A tryptophan on a helix near the end of the chain marks the site on our target, a response regulator receiver protein from Methanoregula. The binder is an antibody Fv, numbered sequentially along each chain.

Target: MIHLLYVDNNPDTCTIVAALCERIGSFTVKILNSGESALEWLQTSSADAIVSEYDMQGCMNGIMLLRELRSRGTSTPFILFTANDSRTVRKKAYRYGVFSVISKASLGKKPLHRLIRTIYWAVLYTGS

Starting design: VH: EVQLVESGGGLVQPGGSLRLSCAASGYTFSIKNIHWVRQAPGKGLEWIGGINSTGDVKIFSPKFKGRFTISADTSKNTAYLQMNSLRAEDTAVYYCARLRRYSGFDYWGQGTLVTVSS VL: DIQMTQSPSSLSASVGDRVTITCRASSSIYIGGFHWYQQKPGKAPKLLIYSASNLASGVPSRFSGSRSGTDFTLTISSLQPEDFATYYCQQLGDWLTFGQGTKVEIK

A model of the two together, with the target as the first chain:
């Protein structure tokens, strides 16, 4: 059972990702709608992997969330799942230790299946 | 000392099936994060797939999905590669290797040869 | 998919030479998933460098790894007779893949 934290301010995307993760993989999924709420939740809780959108309308984007988590010493695999996957965003994310950056492009089956596979890789490759 | 020993290779006809075994010894936990890697004669390394120590997380290269499956028997400290619908291009030495977290494949078996020939 | 281009495909060098082998990724990759392996004829691969720059246990200090952007480099500072082998990089992008290999031959 993989315990996933999914951070995205779009409720439709959150619903689709949570349902697919639970149907296809052996996941439990915690949904949070901001980087700030993710930081607060992680003070008392843990996840096997974290998936976050980059653009989350507000003060904290997904890379700021990643940077803050790494500065706190958190090594949990972090995946950026975003339509904003420009070269600049990718370079910055990898500099702060992102596991992978996955394009949303659309919420079709291909990007969602790529996300699930990447979560499995992240847990398998970084797990004990 | 950690040892991985592959077995079950041999000659098989196209369309046939073969099961390879990877027996682990020398550590206190069962098969841990075992992957299969093959190498055709004179060619490079090709990753096939892997399985974690409890067998509940598996991942495969898309090239082999549907024809090859991986399993583990924790009571025997052994991982398996089941190969079906074999083709001549599957002729290779098959290695099992342990993927150590953050460190890559730190232990490899000696390899077992599979020859697919009519 | 992320492509790894390993170069050169082969080289010949003398004992004592400095040897450099490069793997280039087509885009940014997870550095903790990048490793170097040595394979001698008839033997299984051996882990040499993990996470781009860390020396594996028992590996001589003449081996080193580095990264600049998407270029990963394996260096042998002073080639020894036992270093003739084929060298492979490994990366974790969409899938776990190996570079094509670099055969190092001693003159």
């Amino acid at each position: 059972m993989i315990h996933l934290l999914y951070v995205d301010n779009n409720p439709d995307t959150c619903t689709i990702v949570a349902a697919l993760c639970e149907r296809i993989g052996s996941f439990t999924v915690k949904i949070l709608n901001s980087g700030e709420s993710a930081l607060e939740w992680l003070q008392t809780s843990s996840a096997d992997a974290i998936v976050s959108e980059y653009d989350m309308q507000g003060c904290m984007n997904g890379i700021m969330l990643l940077r803050e988590l790494r500065s706190r010493g958190t090594s949990t695999p972090f995946i950026l799942f975003t339509a904003n996957d420009s070269r600049t965003v990718r370079k910055k994310a990898y500099r702060y230790g992102v596991f992978s950056v996955i394009s949303k492009a659309s919420l079709g089956k291909k990007p969602l299946h790529r996300l699930i596979r990447t979560i499995y890789w992240a847990v398998l490759y970084t797990g004990s | 000392e950690v040892q991985l020993v592959e077995s079950g290779g041999g000659l098989v006809q196209p369309g046939g099936s073969l099961r390879l075994s990877c027996a682990a010894s020398g550590y206190t936990f069962s098969i841990k994060n075992i992957h299969w890697v093959r190498q055709a004669p004179g060619k490079g390394l090709e990753w096939i797939g892997g399985i974690n120590s409890t067998g509940d997380v598996k991942i495969f290269s898309p090239k082999f999905k549907g024809r090859f499956t991986i399993s583990a028997d924790t009571s025997k400290n052994t991982a398996y590669l089941q190969m079906n619908s074999l083709r001549a291009e599957d002729t290779a030495v098959y290695y099992c290797a342990r993927l150590r977290r953050y460190s890559g494949f730190d232990y490899w078996g000696q390899g077992t040869l599979v020859t697919v020939s009519s | 998919d992320i492509q790894m281009t390993q170069s050169p495909s082969s080289l010949s060098a003398s004992v004592g030479d400095r040897v450099t082998i490069t793997c280039r990724a087509s885009s940014s990759i997870y550095i903790g998933g990048f490793h170097w392996y040595q394979q001698k004829p008839g033997k299984a691969p051996k882990l040499l460098i993990y996470s781009a720059s860390n020396l594996a246990s028992g590996v001589p200090s003449r081996f080193s790894g580095s990264r600049s952007g998407t270029d990963f480099t394996l260096t042998i500072s002073s080639l020894q007779p036992e270093d003739f082998a084929t060298y492979y990089c490994q990366q974790l992008g969409d899938w776990l893949t190996f570079g094509q290999g670099t055969k190092v031959e001693i003159k």

That tryptophan, W121, meets both antibody chains, as does nearby Y125; residues without a heavy-chain or light-chain label belong to the target. Every structure and outcome here is computed, and none has been confirmed by experiment.

## Candidate 1

Problem: Does heavy-chain Y102H with light-chain G32F weaken predicted binding?

Solution: No, it strengthens it, and this becomes the baseline. In CDR-H3, histidine rests against S75, whereas tyrosine met T126. The CDR-L1 phenylalanine grazes R70, G97 and Y125, where glycine only brushed Y125. Broader coverage may help, but neither mutation can be credited alone.

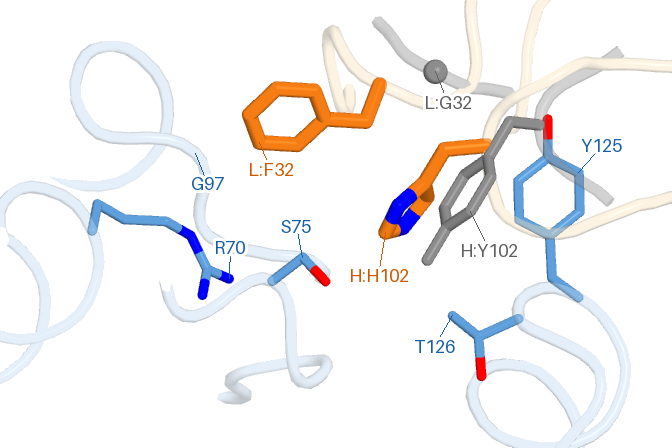
Heavy-chain Y102H and light-chain G32F (old side chains gray, new orange) beside target R70, S75 and T126 (blue). Here and below, any dashes link polar atoms that lie close in one sampled model; a bond that most other predictions lack is treated as absent in the text.

## Candidate 2

Problem: Is predicted binding lower or higher after heavy-chain N52D with light-chain G33N?

Solution: Far lower, so the baseline stays. The CDR-H2 asparagine only brushed L124, and the CDR-L1 glycine Y125. Added charge or bulk may fit poorly, but without a reliable model of the complex, contacts cannot tell us.

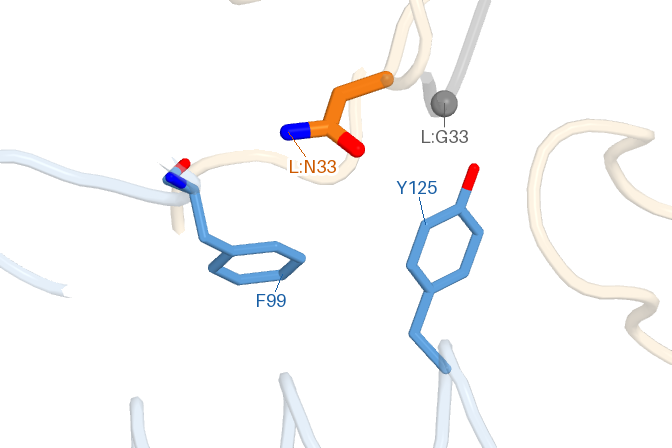
Light-chain G33N with target F99 and Y125.

## Candidate 3

Problem: Is modelled binding diminished in the light-chain Y30M/G33Y variant?

Solution: Yes, greatly, and we drop both. In CDR-L1, the original tyrosine covered G97, V98, F99 and Y125, while glycine skimmed Y125. The variant cannot be placed confidently, so lost ring packing and new crowding remain guesses.

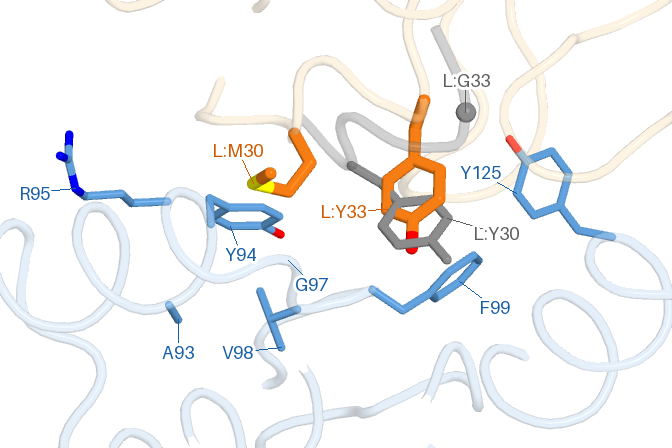
Light-chain Y30M/G33Y with target G97, V98, F99 and Y125.

## Candidate 4

Problem: Is heavy-chain I59V with light-chain Y30I expected to increase affinity?

Solution: No; a decrease is expected, and neither is kept. The CDR-H2 valine retains contact with W121 and L124. The CDR-L1 isoleucine meets F99 and S100 but gives up G97, V98 and Y125, making the missing ring the likelier cause.

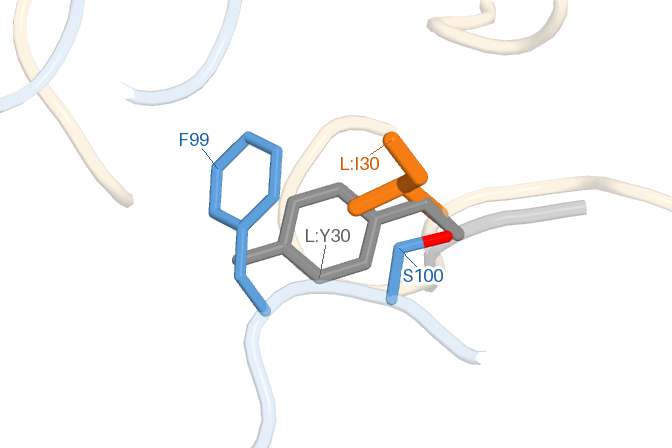
Light-chain Y30I with target F99 and S100, the old binder laid onto the new pose.

## Candidate 5

Problem: Does light-chain D94L/L96D undermine what the baseline does well?

Solution: Yes, predicted binding falls, so the baseline stands. In CDR-L3, the first mutation trades a salt bridge to R114 and backbone hydrogen bonds to R117 and W121 for packing on R117, T118 and W121. The second loses leucine's contact with W121, whose ring probably suits a nonpolar neighbour better than a carboxylate.

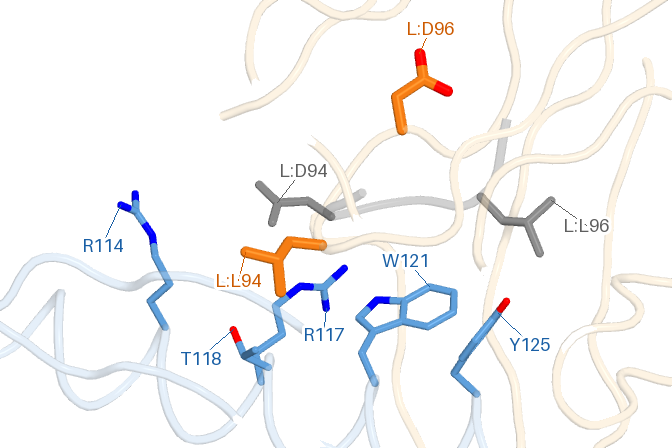
Light-chain D94L/L96D with target R114, R117, T118 and W121.

## Candidate 6

Problem: Does light-chain S28V/Y30F strengthen the binder's hold?

Solution: No, computed binding weakens, and both are discarded. Serine lay against Y94; valine merely grazes R90. Phenylalanine meets Y94 and F99 but loses tyrosine's contacts with G97, V98 and Y125. The hydroxyl may help seat CDR-L1, though valine could equally be responsible.

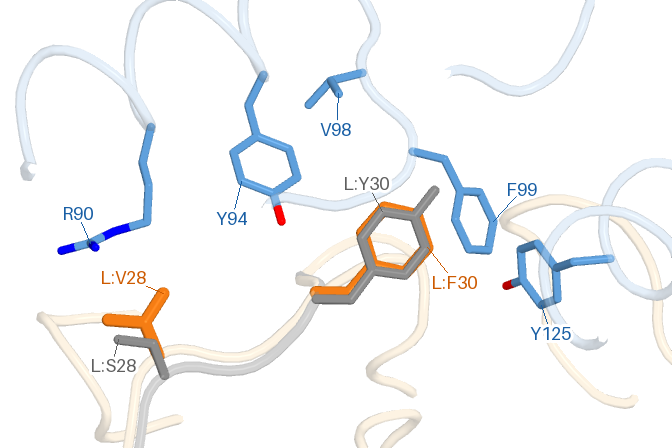
Light-chain S28V/Y30F with target R90, Y94 and F99, the old binder laid onto the new pose.

## Candidate 7

Problem: Does heavy-chain G55V with light-chain S28Y weaken predicted binding?

Solution: No, it strengthens it, and both join the baseline. In CDR-H2, valine reaches I2 and V123, where glycine had no stable partner. In CDR-L1, tyrosine keeps serine's contact with Y94 and adds K91. Either larger side chain may help by burying more surface.

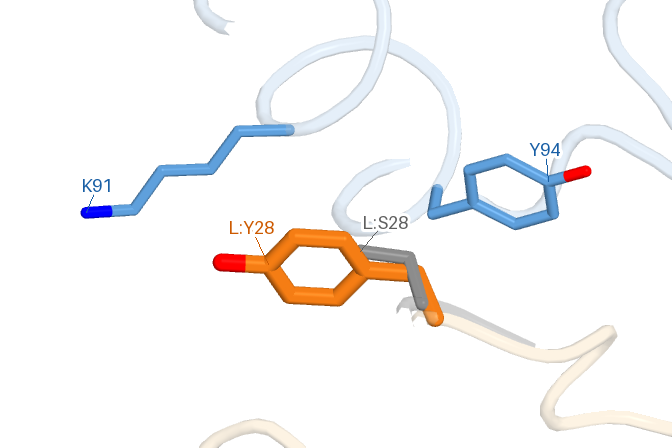
Light-chain S28Y with target K91 and Y94.

## Candidate 8

Problem: Is modelled binding lower or higher after light-chain Y30D/L92F?

Solution: Much lower; we keep neither. Aspartate hydrogen-bonds to Y94 but abandons G97, V98 and F99, a nonpolar patch presumably ill-suited to charge. The CDR-L3 phenylalanine keeps leucine's contacts with W121 and Y125 but loses F99, and the binder shifts.

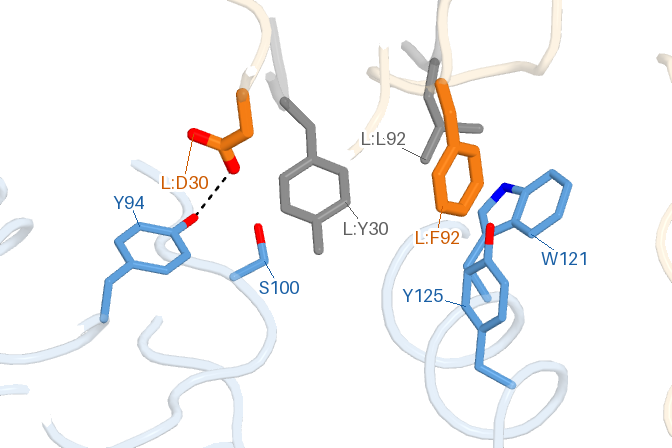
Light-chain Y30D/L92F with target Y94, W121 and Y125, the old binder laid onto the new pose.

## Candidate 9

Problem: Is predicted binding diminished with heavy-chain H102G and light-chain Y28S?

Solution: No, it is about the same, and the baseline stays. Glycine gives up histidine's contacts with S75 and T126, while serine keeps Y94 but loses K91. These losses do not explain the tie; perhaps those contacts contribute little.

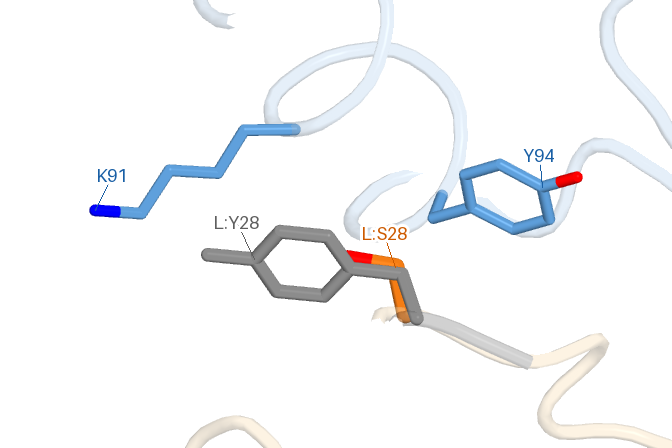
Light-chain Y28S with target K91 and Y94.

## Candidate 10

Problem: Is heavy-chain R101K with light-chain G93D expected to increase affinity?

Solution: No; a decrease is expected, so both are dropped. The binder moves, and the CDR-H3 lysine meets Y125 where arginine met T126. In CDR-L3, glycine's backbone hydrogen bond to W121 dwindles to a glancing contact. Arginine's shape or glycine's flexibility may matter.

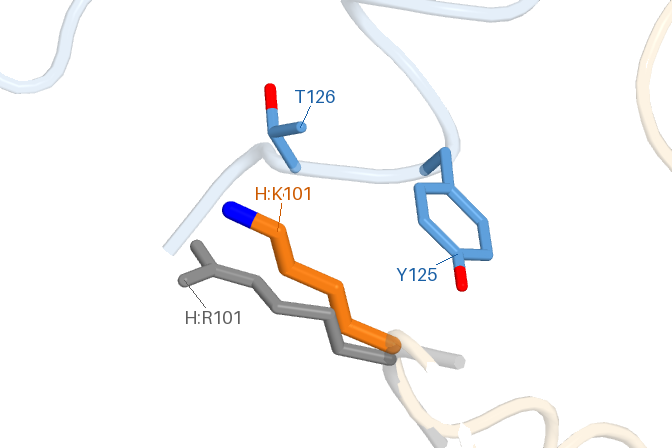
Heavy-chain R101K with target Y125 and T126, the old binder laid onto the new pose.

## Candidate 11

Problem: Does heavy-chain K32R with light-chain I29V undermine the baseline's predicted grip?

Solution: No, it builds on it, and both carry forward. The CDR-H1 arginine keeps lysine's packing on terminal S128 and adds a hydrogen bond to its backbone. The CDR-L1 valine brushes Y94, as isoleucine did. The new bond plausibly helps, despite light-chain hydrogen bonds lost at Y125.

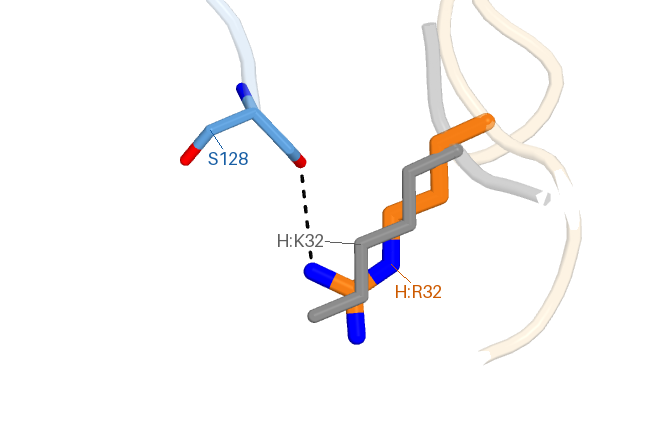
Heavy-chain K32R with target S128.

## Candidate 12

Problem: Does heavy-chain N52I with light-chain L92V strengthen the binder's hold?

Solution: No, computed binding becomes far weaker, and the baseline stands. Isoleucine touches L124 as asparagine did; the shorter valine keeps W121 and Y125 but loses F99. Lost reach or polarity may contribute, but such modest changes hardly explain the fall.

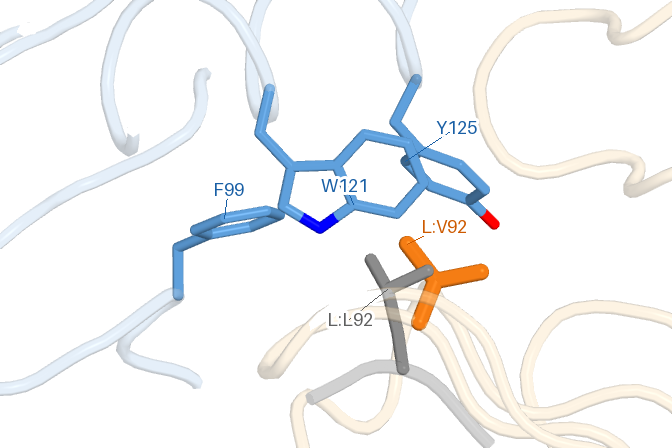
Light-chain L92V with target F99, W121 and Y125.

## Candidate 13

Problem: Does heavy-chain N33H/L99A weaken binding?

Solution: No, predicted binding looks unaffected, and neither is adopted. The CDR-H1 histidine keeps asparagine's hydrogen bond to the L124 backbone, adds another to G127, and lies against both residues and Y125. The CDR-H3 alanine loses most of leucine's contact with Y125. Gain and loss may cancel.

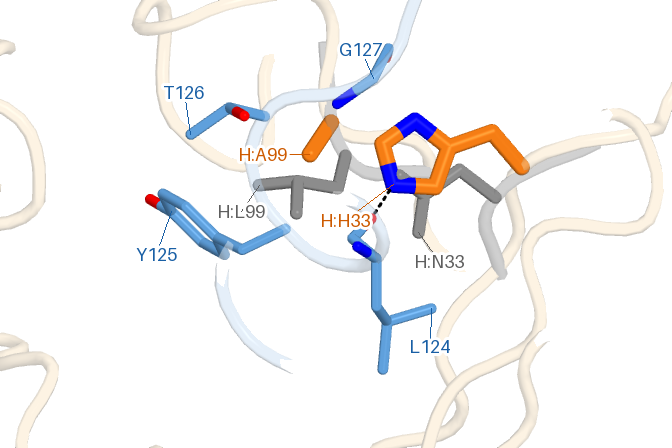
Heavy-chain N33H/L99A with target L124, Y125 and G127.

## Candidate 14

Problem: Is predicted binding lower or higher after heavy-chain T54D/V57I?

Solution: Higher, giving a new baseline. In CDR-H2, aspartate, like threonine, finds no lasting partner, while isoleucine meets Y125 where valine met Y120. Heavy-chain H35 and N52 gain hydrogen bonds to the backbones of Y125 and L124, respectively, suggesting a better fit around the helix end.

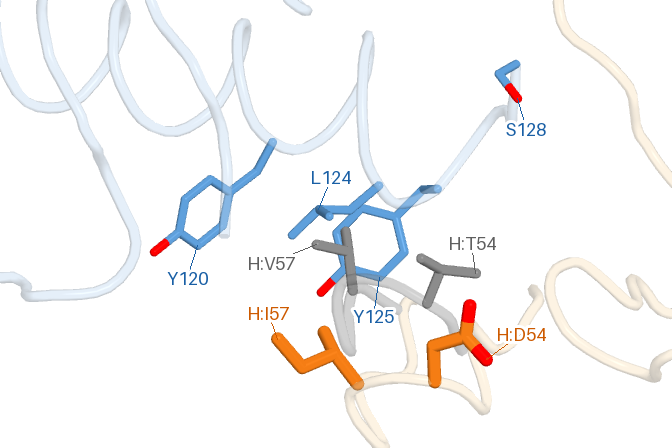
Heavy-chain T54D/V57I with target Y120, L124 and Y125.

## Candidate 15

Problem: Is modelled binding diminished with heavy-chain I57S and light-chain Y28S?

Solution: Yes, sharply, and both are rejected. The heavy-chain serine still touches Y125 and even hydrogen-bonds to it. The light-chain serine loses K91, and light-chain R67 loses its bonds to the Y94 and R95 backbones. Since light-chain Y28S is tolerated in candidate 9, losing isoleucine's nonpolar bulk is the likelier cause, though the backgrounds differ.

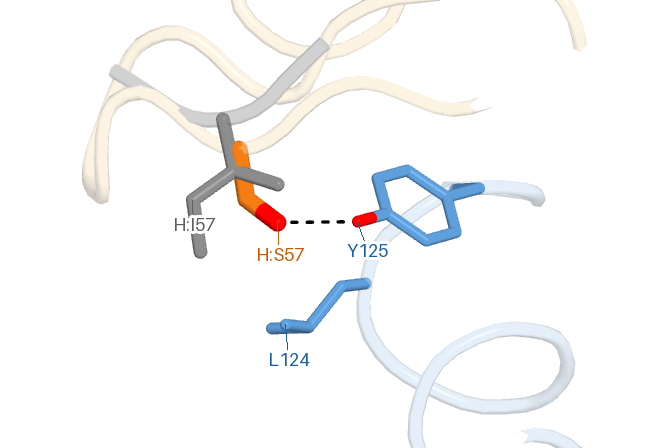
Heavy-chain I57S with target L124 and Y125.

## What the target wants

Candidate 14 is the best design, with far better predicted binding than the start and a confidently modelled interface. It carries heavy-chain K32R/T54D/G55V/V57I/Y102H and light-chain S28Y/I29V/G32F.

Final design: VH: EVQLVESGGGLVQPGGSLRLSCAASGYTFSIRNIHWVRQAPGKGLEWIGGINSDVDIKIFSPKFKGRFTISADTSKNTAYLQMNSLRAEDTAVYYCARLRRHSGFDYWGQGTLVTVSS VL: DIQMTQSPSSLSASVGDRVTITCRASSYVYIFGFHWYQQKPGKAPKLLIYSASNLASGVPSRFSGSRSGTDFTLTISSLQPEDFATYYCQQLGDWLTFGQGTKVEIK

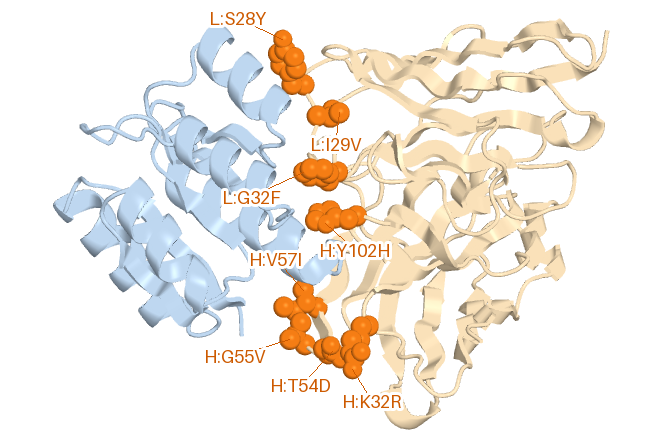
The final complex, target pale blue and binder pale orange, with side chains that differ from the start as orange spheres.

The predictions favor nonpolar side chains around W121 and Y125: heavy-chain W47, I57 and I59, and light-chain W95 and L96. They favor hydrogen-bond donors facing the target backbone from A122 to G127, supplied by heavy-chain N33, H35, N52 and R101. Over G97, V98 and F99 they favor light-chain Y30, since every candidate replacing it fares worse.

Because mutations come in pairs, individual lessons remain inferences. With that caution, the predictions argue against enlarging light-chain G33, resizing light-chain L92, putting aspartate in place of light-chain G93 or L96 beside W121, and making heavy-chain I57 small and polar.